# Interface mutations in an antibody Fv designed against ribonuclease VapC

The target is ribonuclease VapC: MLNARYLVDKSAFARKSHPDVARVIDPLIATGSLARCGIFELEVFYSARNAEELDNDRRDLSLALPLADTRQDDFERAADYLGLLAKRGLHRSVPIPDLVLAAVAERSGLTVLHYDRDFEALRAVVGLDAEWVMPQGSVP

The starting design is an antibody Fv: VH: EVQLQQSGPELVQPGASVKISCKTSGYSKGFGSRHWVKQSHGKSLEWIGGIYRVTKIKSYKQSFKDKATLTVDKSSSTAYMELNSLTSEDSAVYYCATRYFDYWGQGTLVTVSA VL: DILLTQSPAILSVSPGERVSFSCRASQSIDRDLHWFQQRINGSPRLLIEYAMILRSGIPSRFSGSGSGTDFTLTINSVESEDIADYYCQQSDSVPYTFGSGTKLEIK

A model of the two together, with the target as the first chain:
Amino acid sequence: MLNARYLVDKSAFARKSHPDVARVIDPLIATGSLARCGIFELEVFYSARNAEELDNDRRDLSLALPLADTRQDDFERAADYLGLLAKRGLHRSVPIPDLVLAAVAERSGLTVLHYDRDFEALRAVVGLDAEWVMPQGSVP
Amino acid sequence: EVQLQQSGPELVQPGASVKISCKTSGYSKGFGSRHWVKQSHGKSLEWIGGIYRVTKIKSYKQSFKDKATLTVDKSSSTAYMELNSLTSEDSAVYYCATRYFDYWGQGTLVTVSA
Amino acid sequence: DILLTQSPAILSVSPGERVSFSCRASQSIDRDLHWFQQRINGSPRLLIEYAMILRSGIPSRFSGSGSGTDFTLTINSVESEDIADYYCQQSDSVPYTFGSGTKLEIK
């Protein structure tokens, strides 16, 4: 049974070395409140500089964050998002990983925790439950 | 449907403090962030600050950091803004709004009289 | 702070006319620009999000366009109920800022 309340996006996680971001993320990790999903993990692994860093990231994520599973229904829901965005000419301004992450969050009842304006477009168009880890523009 | 109900008008003396409330109703998802906005007579809207429910982060425009204090009582779905050391320049209508500015309170008139 | 400059300060038009409101940002804000209507004695009302996304319940005669620094709100056929002040607001970065407003009058 998943006890998390938030699903983390790479945009927030990548900034965890910033002290203010750490003050938000660390308590959520400590209480099991922050989940990971497959597409987020792939984005983290893709950014690794070498195989050793990738292996460390895989181990660290599996130990630190509960898993929100991904299902075929999430891809179908992401396609629905894409259709709604396309009606407004926005379908190419939201990366596919963000669409899949958002679908997992919606089905799992989780709030997306991010630092990426792409989730604001999704919120405005499809009503995604999402929150900035820090106010927009307040960290690099 | 989300509705934000603010506390009523305040007539106060210079140097006093006032605490404005903003109660949310009709929201089923454990409602979150609040923004506060000042509108002086005949002037544009000025963002004061916001409090983000999930992260508990408070963000203030620099000119309001020593003027305003934002708090939230989650159990009553009520946000508060306290304005201190009031002067005539603080006389304005004050609005609360939801995170995306999509729902606004009716406004609270604060009048600071000599 | 990001300055939003609205022009003109007052627009005076006849019913049924097309009207456009201008908002310029002091730096690029991508599409993080929103439009509000405020009728006399009313609270601000969100019309357009992210430069071009029309809010549910807002009449289709309203539209928005622009990105970067130059943004436009358009009413393609003005109605008497549109008499109001119109403000732009940016959400690109804190502190969030509003434009000075444009008053719409009907002749």
């Amino acid at each position: 049974m998943l006890n998390a309340r938030y699903l983390v996006d790479k945009s927030a996680f990548a900034r965890k070395s910033h002290p203010d971001v750490a003050r938000v993320i660390d308590p959520l990790i400590a209480t099991g409140s922050l989940a990971r999903c497959g597409i987020f993990e792939l984005e983290v692994f893709y950014s690794a500089r070498n195989a050793e860093e990738l292996d460390n990231d895989r181990r660290d994520l599996s130990l630190a964050l509960p898993l929100a599973d991904t299902r075929q229904d999430d891809f179908e829901r992401a396609a629905d998002y894409l259709g709604l965005l396309a009606k407004r000419g926005l379908h190419r301004s939201v990366p596919i990983p963000d669409l899949v992450l958002a679908a997992v969050a919606e089905r799992s009842g989780l709030t997306v925790l991010h630092y990426d304006r792409d989730f604001e477009a999704l919120r405005a168009v499809v009503g995604l439950d999402a929150e900035w880890v820090m106010p927009q523009g307040s960290v690099p | 449907e989300v509705q934000l109900q603010q506390s009523g008008p305040e007539l106060v003396q210079p140097g006093a403090s006032v605490k404005i409330s903003c109660k949310t109703s009709g929201y089923s998802k454990g409602f979150g962030s609040r923004h506060w906005v000042k509108q002086s007579h005949g002037k544009s809207l000025e963002w004061i600050g916001g409090i983000y429910r999930v992260t508990k982060i408070k963000s203030y425009k620099q000119s309001f950091k020593d003027k305003a204090t934002l708090t939230v009582d989650k159990s009553s779905s009520t946000a508060y803004m306290e304005l201190n050391s009031l002067t005539s320049e603080d006389s304005a209508v004050y609005y609360c709004a939801t995170r995306y500015f999509d729902y606004w309170g009716q406004g609270t008139l604060v009048t600071v009289s000599a | 702070d990001i300055l939003l400059t609205q022009s003109p300060a007052i627009l005076s038009v006849s019913p049924g006319e097309r009207v456009s409101f201008s908002c310029r940002a002091s730096q690029s804000i991508d599409r993080d620009l929103h439009w509000f209507q405020q009728r006399i004695n009313g609270s601000p009302r969100l019309l357009i999000e992210y430069a071009m996304i029309l809010r549910s319940g807002i009449p289709s005669r309203f539209s928005g366009s622009g990105s970067g620094t130059d943004f436009t709100l358009t009413i393609n056929s003005v109605e008497s109920e549109d008499i109001a002040d119109y403000y732009c607001q940016q959400s690109d970065s804190v502190p969030y800022t509003f434009g000075s407003g444009t008053k719409l009058e009907i002749k």

All structures and binding effects described here come from computational prediction, and none has been measured.

(1) The first variant carries L:R55A (H: and L: mark the binder's heavy and light chains, each numbered sequentially; target residues have no prefix). In the starting design, L:Arg55 of CDR-L2 lies near the like charge of Arg123. The L:R55A form of the binder is predicted to grip the target about as tightly. Alanine makes no lasting contact, which suggests that the repulsion it removes costs little. The starting design remains the current lead.

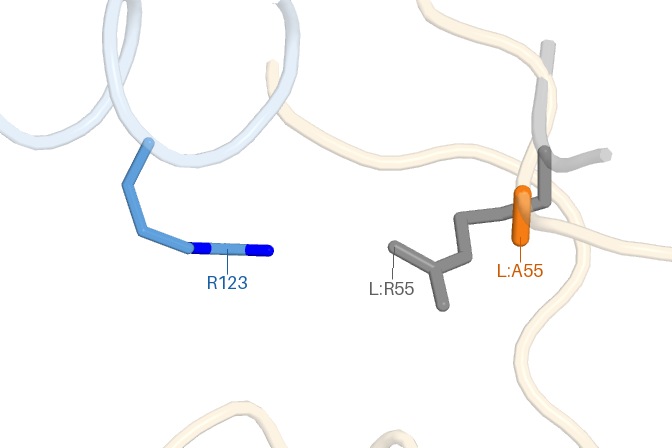
L:R55A is shown with Arg123, with the old side chain in gray, the new one in orange and the target residue in blue. Only one of the repeated predictions is pictured each time, with dashes for its possible hydrogen bonds; the description keeps to bonds found in a majority of the models.

(2) H:Y52F removes the hydroxyl from a CDR-H2 tyrosine that rests against Pro135. Under this mutation, predicted affinity for the target holds roughly steady. Phenylalanine keeps the proline contact, while elsewhere L:Ile53 parts from Arg88. The hydroxyl thus appears dispensable in this setting, and the current lead is unchanged.

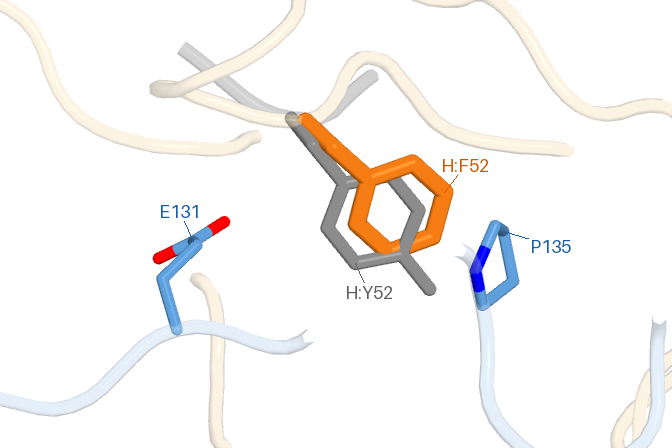
H:Y52F is shown with the target's Glu131 and Pro135.

(3) H:I57M places a flexible, unbranched side chain in CDR-H2, where isoleucine touches Val24, Met134 and Pro135. The modelled interface after H:I57M is plausibly as stable as before. Methionine retains only the Met134 contact, but H:Arg53 gains a hydrogen bond to Thr111 and L:Tyr50 meets Ala121. These gains may offset the lost packing, and the mutation is not kept.

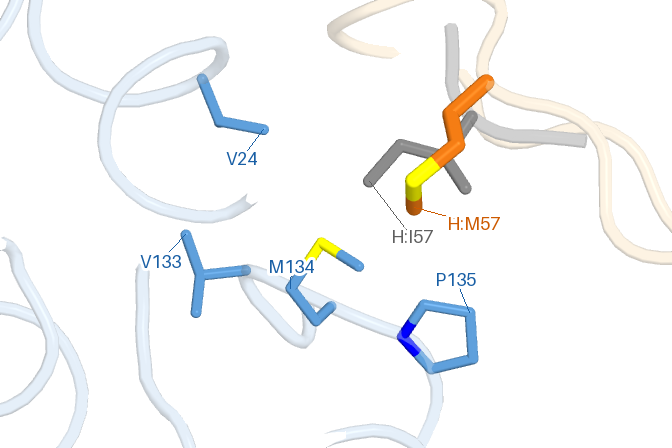
H:I57M is shown with the target's Val24, Val133, Met134 and Pro135.

(4) H:Y100R alters a CDR-H3 tyrosine that lies against Arg123 and hydrogen-bonds to the backbone of Ala130. According to the prediction, the mutation makes the binder better at holding the target. Arginine preserves both interactions and also reaches Glu120, forming a salt bridge that probably outweighs its proximity to the positive Arg123. Elsewhere, L:Tyr96 gains a hydrogen bond to the Gln136 backbone, while L:Asp92 loses its backbone bond to that residue, L:Ser93 leaves Gly137 and L:Tyr50 leaves Ala124. This variant becomes the current lead.

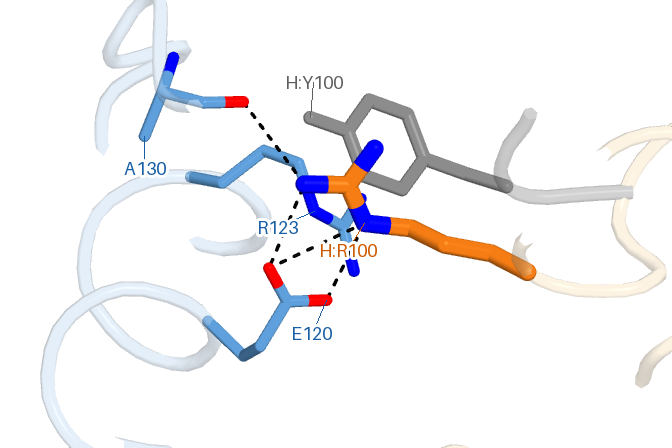
H:Y100R is shown with the target's Glu120, Arg123 and Ala130.

(5) H:Y52R introduces a positive charge at H:Tyr52, which in the current lead contacts Val24 and Pro135. The H:Y52R form is predicted to grip the target far less tightly. No reliable binding arrangement emerges, so the new contacts cannot be described. A likely explanation is that these nonpolar neighbours cannot compensate a charged group for the water it must shed. The current lead stands.

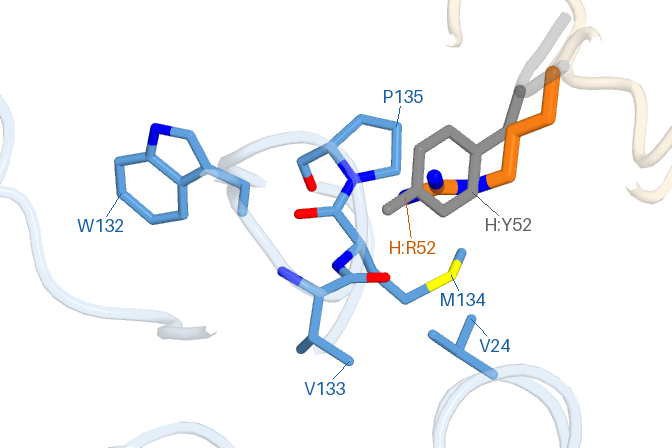
H:Y52R is overlaid on the earlier design's pose, with the target's Val24, Trp132, Val133, Met134 and Pro135.

(6) L:S91T adds a methyl group to a CDR-L3 serine that hydrogen-bonds to Gln136. Under L:S91T, computed affinity goes down sharply, and the binder cannot be placed on the target with confidence. Threonine still has a hydroxyl, so its branch may crowd the site or turn that group away from the glutamine. Serine is retained.

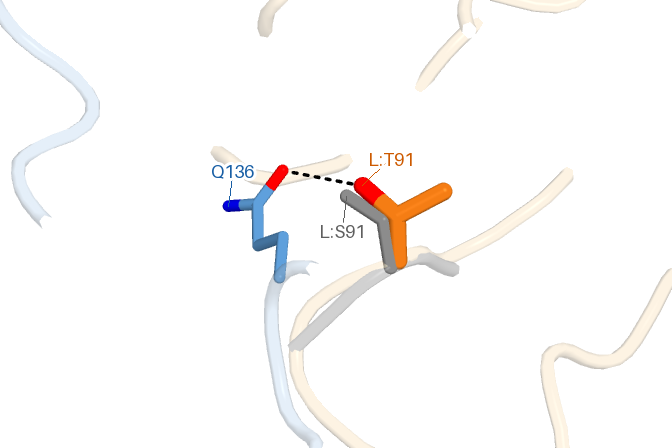
L:S91T is shown with the target's Gln136.

(7) L:Y96F removes the hydroxyl of L:Tyr96, the CDR-L3 residue that hydrogen-bonds to the backbone of Gln136. The modelled interface after this mutation is plausibly much less stable, and its geometry is uncertain. Because the ring is preserved, the result points to the hydroxyl and its bond as important. The mutation is discarded.

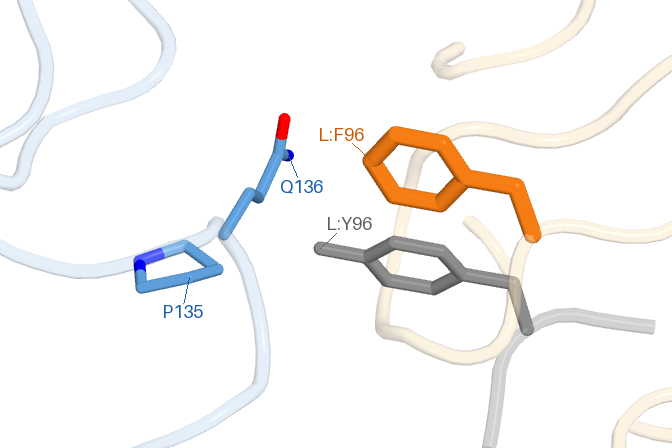
L:Y96F is shown with the target's Pro135 and Gln136.

(8) L:V94M lengthens a CDR-L3 residue that touches Ser138 and shares a backbone-to-backbone hydrogen bond with Gly137. According to the prediction, L:V94M makes the binder better at holding the target. Methionine contacts Pro135 as well as Ser138, and its longer nonpolar chain probably helps by covering the proline ring. The gain comes although H:Thr55 leaves Val24 and H:Arg100 loses its bond to Ala130. The current lead now carries H:Y100R and L:V94M.

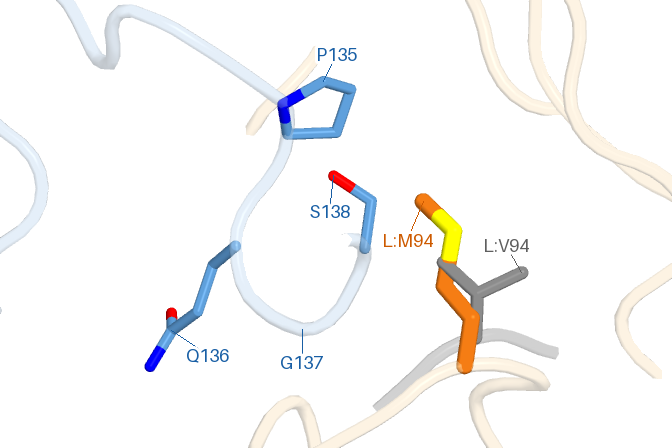
L:V94M is shown with the target's Pro135, Gln136, Gly137 and Ser138.

(9) L:S91Y puts a large aromatic residue in place of the serine bonded to Gln136. The L:S91Y form is expected to grip the target less tightly. Tyrosine lies against Gln136 without the hydrogen bond, L:Tyr50 also loses its bond to Gln136, and L:Asp32 no longer packs against Arg117. New contacts of L:Arg31 with Leu90, and of L:Tyr50 with Leu90 and Ala121, apparently do not compensate. Together with L:S91T, this suggests a need for a small, precisely placed hydroxyl, and the current lead keeps serine.

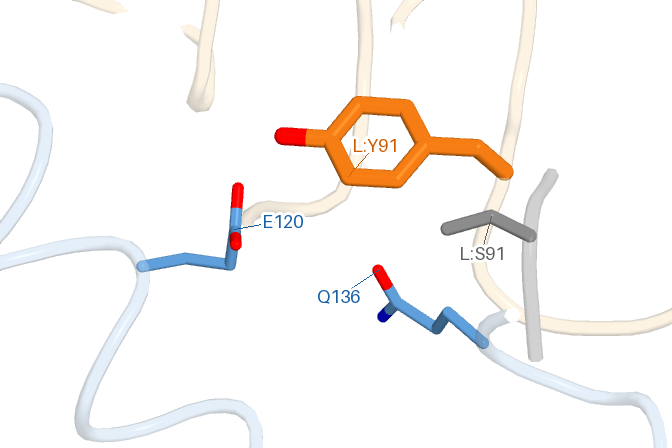
L:S91Y is shown with the target's Glu120 and Gln136.

(10) L:E49D shortens a framework glutamate that forms a salt bridge with Arg123 while lying near the like charge of Glu120. Under L:E49D, predicted affinity goes down. Aspartate remains near Glu120 but loses the bridge, presumably for lack of reach, leaving the repulsion without the attraction. L:Met94 also leaves Ser138. A new salt bridge from H:Lys29 to Asp129 and a bond from the L:Leu54 backbone to Arg88 seem insufficient in exchange, and glutamate is retained.

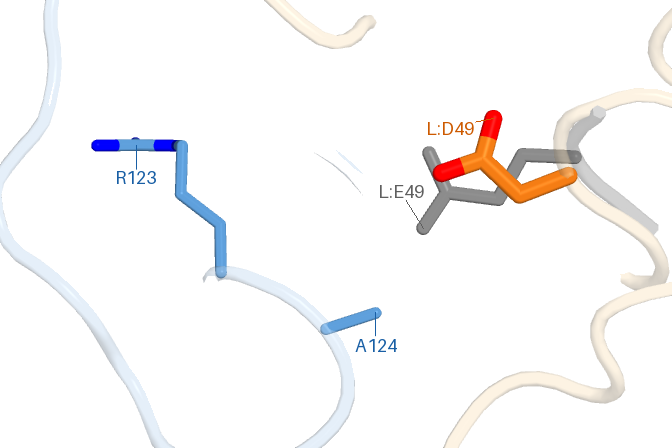
L:E49D is shown with the target's Arg123 and Ala124.

(11) L:Y96I replaces the tyrosine bonded to the Gln136 backbone with a branched aliphatic residue. The modelled interface after L:Y96I is plausibly far less stable, and no trustworthy placement of the binder is found. Neither isoleucine nor phenylalanine can donate a side-chain hydrogen bond, which strengthens the inference that nonpolar bulk is not enough here. The current lead is unchanged.

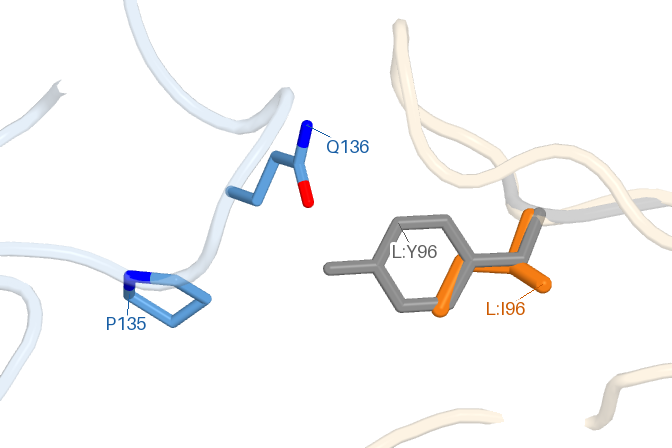
L:Y96I is overlaid on the earlier design's pose, with the target's Pro135 and Gln136.

(12) L:I53R puts a long, charged side chain in CDR-L2, where isoleucine sits against Leu90 and Ala121. According to the prediction, it makes the binder much worse at holding the target. Arginine keeps only the Ala121 contact, and the binder shifts. The salt bridge from L:Glu49 to Arg123 disappears, as does the packing of H:Arg100 against Arg123 and of L:Asp32 against Arg117. In return, H:Lys29 pairs with Asp129, H:Val54 meets Glu131 and H:Thr55 meets Val24. A charge on this nonpolar patch probably unsettles the neighbouring interactions, and the mutation is dropped.

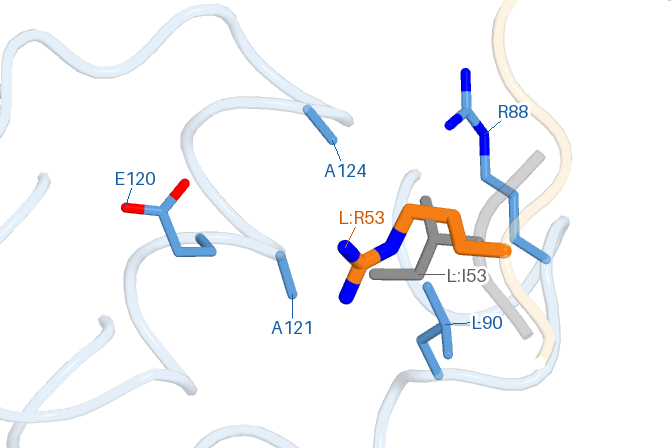
L:I53R is shown with the target's Arg88, Leu90, Glu120, Ala121 and Ala124.

(13) H:I57A trims an isoleucine that, in the current lead, contacts Met134. The H:I57A form is predicted to grip the target about as tightly. Alanine only grazes Met134, while H:Arg100 recovers its bond to the Ala130 backbone. Since methionine was also tolerated, this side chain seems to contribute little. The current lead keeps isoleucine.

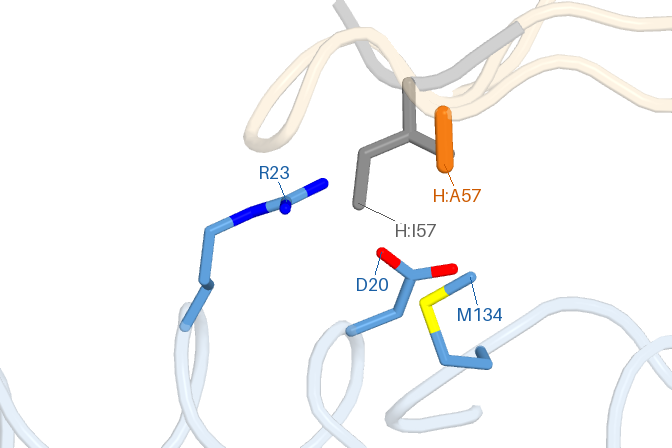
H:I57A is shown with the target's Asp20, Arg23 and Met134.

(14) H:Y52I substitutes a compact aliphatic residue for a tyrosine that now touches Met134 and Pro135 and hydrogen-bonds to the Trp132 backbone. Under H:Y52I, predicted affinity goes up. Isoleucine gives up the hydrogen bond but keeps the packing, while H:Ile57 gains contact with Arg23 and H:Arg100 regains its bond to Ala130. With phenylalanine neutral and arginine strongly unfavourable, the site appears to prefer nonpolar residues, and a smaller one may let the surrounding loops settle closer. The mutation is kept.

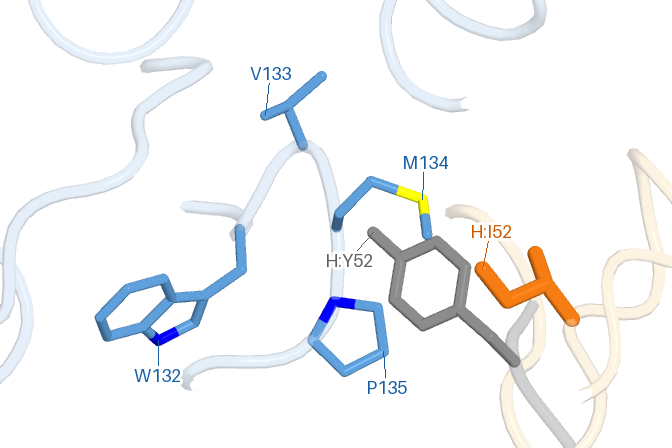
H:Y52I is shown with the target's Trp132, Val133, Met134 and Pro135.

The best design overall combines H:Y100R, L:V94M and H:Y52I: VH: EVQLQQSGPELVQPGASVKISCKTSGYSKGFGSRHWVKQSHGKSLEWIGGIIRVTKIKSYKQSFKDKATLTVDKSSSTAYMELNSLTSEDSAVYYCATRRFDYWGQGTLVTVSA VL: DILLTQSPAILSVSPGERVSFSCRASQSIDRDLHWFQQRINGSPRLLIEYAMILRSGIPSRFSGSGSGTDFTLTINSVESEDIADYYCQQSDSMPYTFGSGTKLEIK

It is predicted to bind far better than the starting design, although confidence in its modelled interface is only moderate.

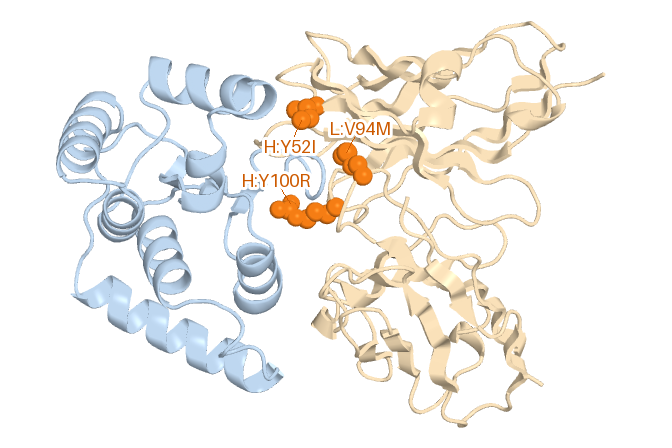
The final complex is shown with the target in pale blue, the binder in pale orange and the side chains that differ from the start as orange spheres.

The predictions favour a binder that combines nonpolar packing with precise hydrogen bonds along the target segment from Met134 to Ser138. A compact hydrophobic residue, H:Ile52, and a longer flexible one, L:Met94, cover Pro135. Beside them, the small L:Ser91 bonds to Gln136, and the hydroxyl of L:Tyr96 reaches its backbone. At the helix bearing Glu120 and Arg123, they favour long side chains of complementary charge, H:Arg100 and L:Glu49, with the nonpolar L:Ile53 against Leu90 and Ala121. The final model also pairs L:Asp30 and L:Asp32 with Arg117, pairs H:Arg99 with Glu131, and sets H:Phe31 against Tyr6, Val24 and Leu113, although no variant tests these positions.

H:Ile57 and L:Arg55 appear tolerant of the substitutions tried. The changes the predictions disfavour are arginine at the nonpolar sites of H:Ile52 and L:Ile53, added bulk at L:Ser91, loss of the L:Tyr96 hydroxyl, and a shorter acid in place of L:Glu49.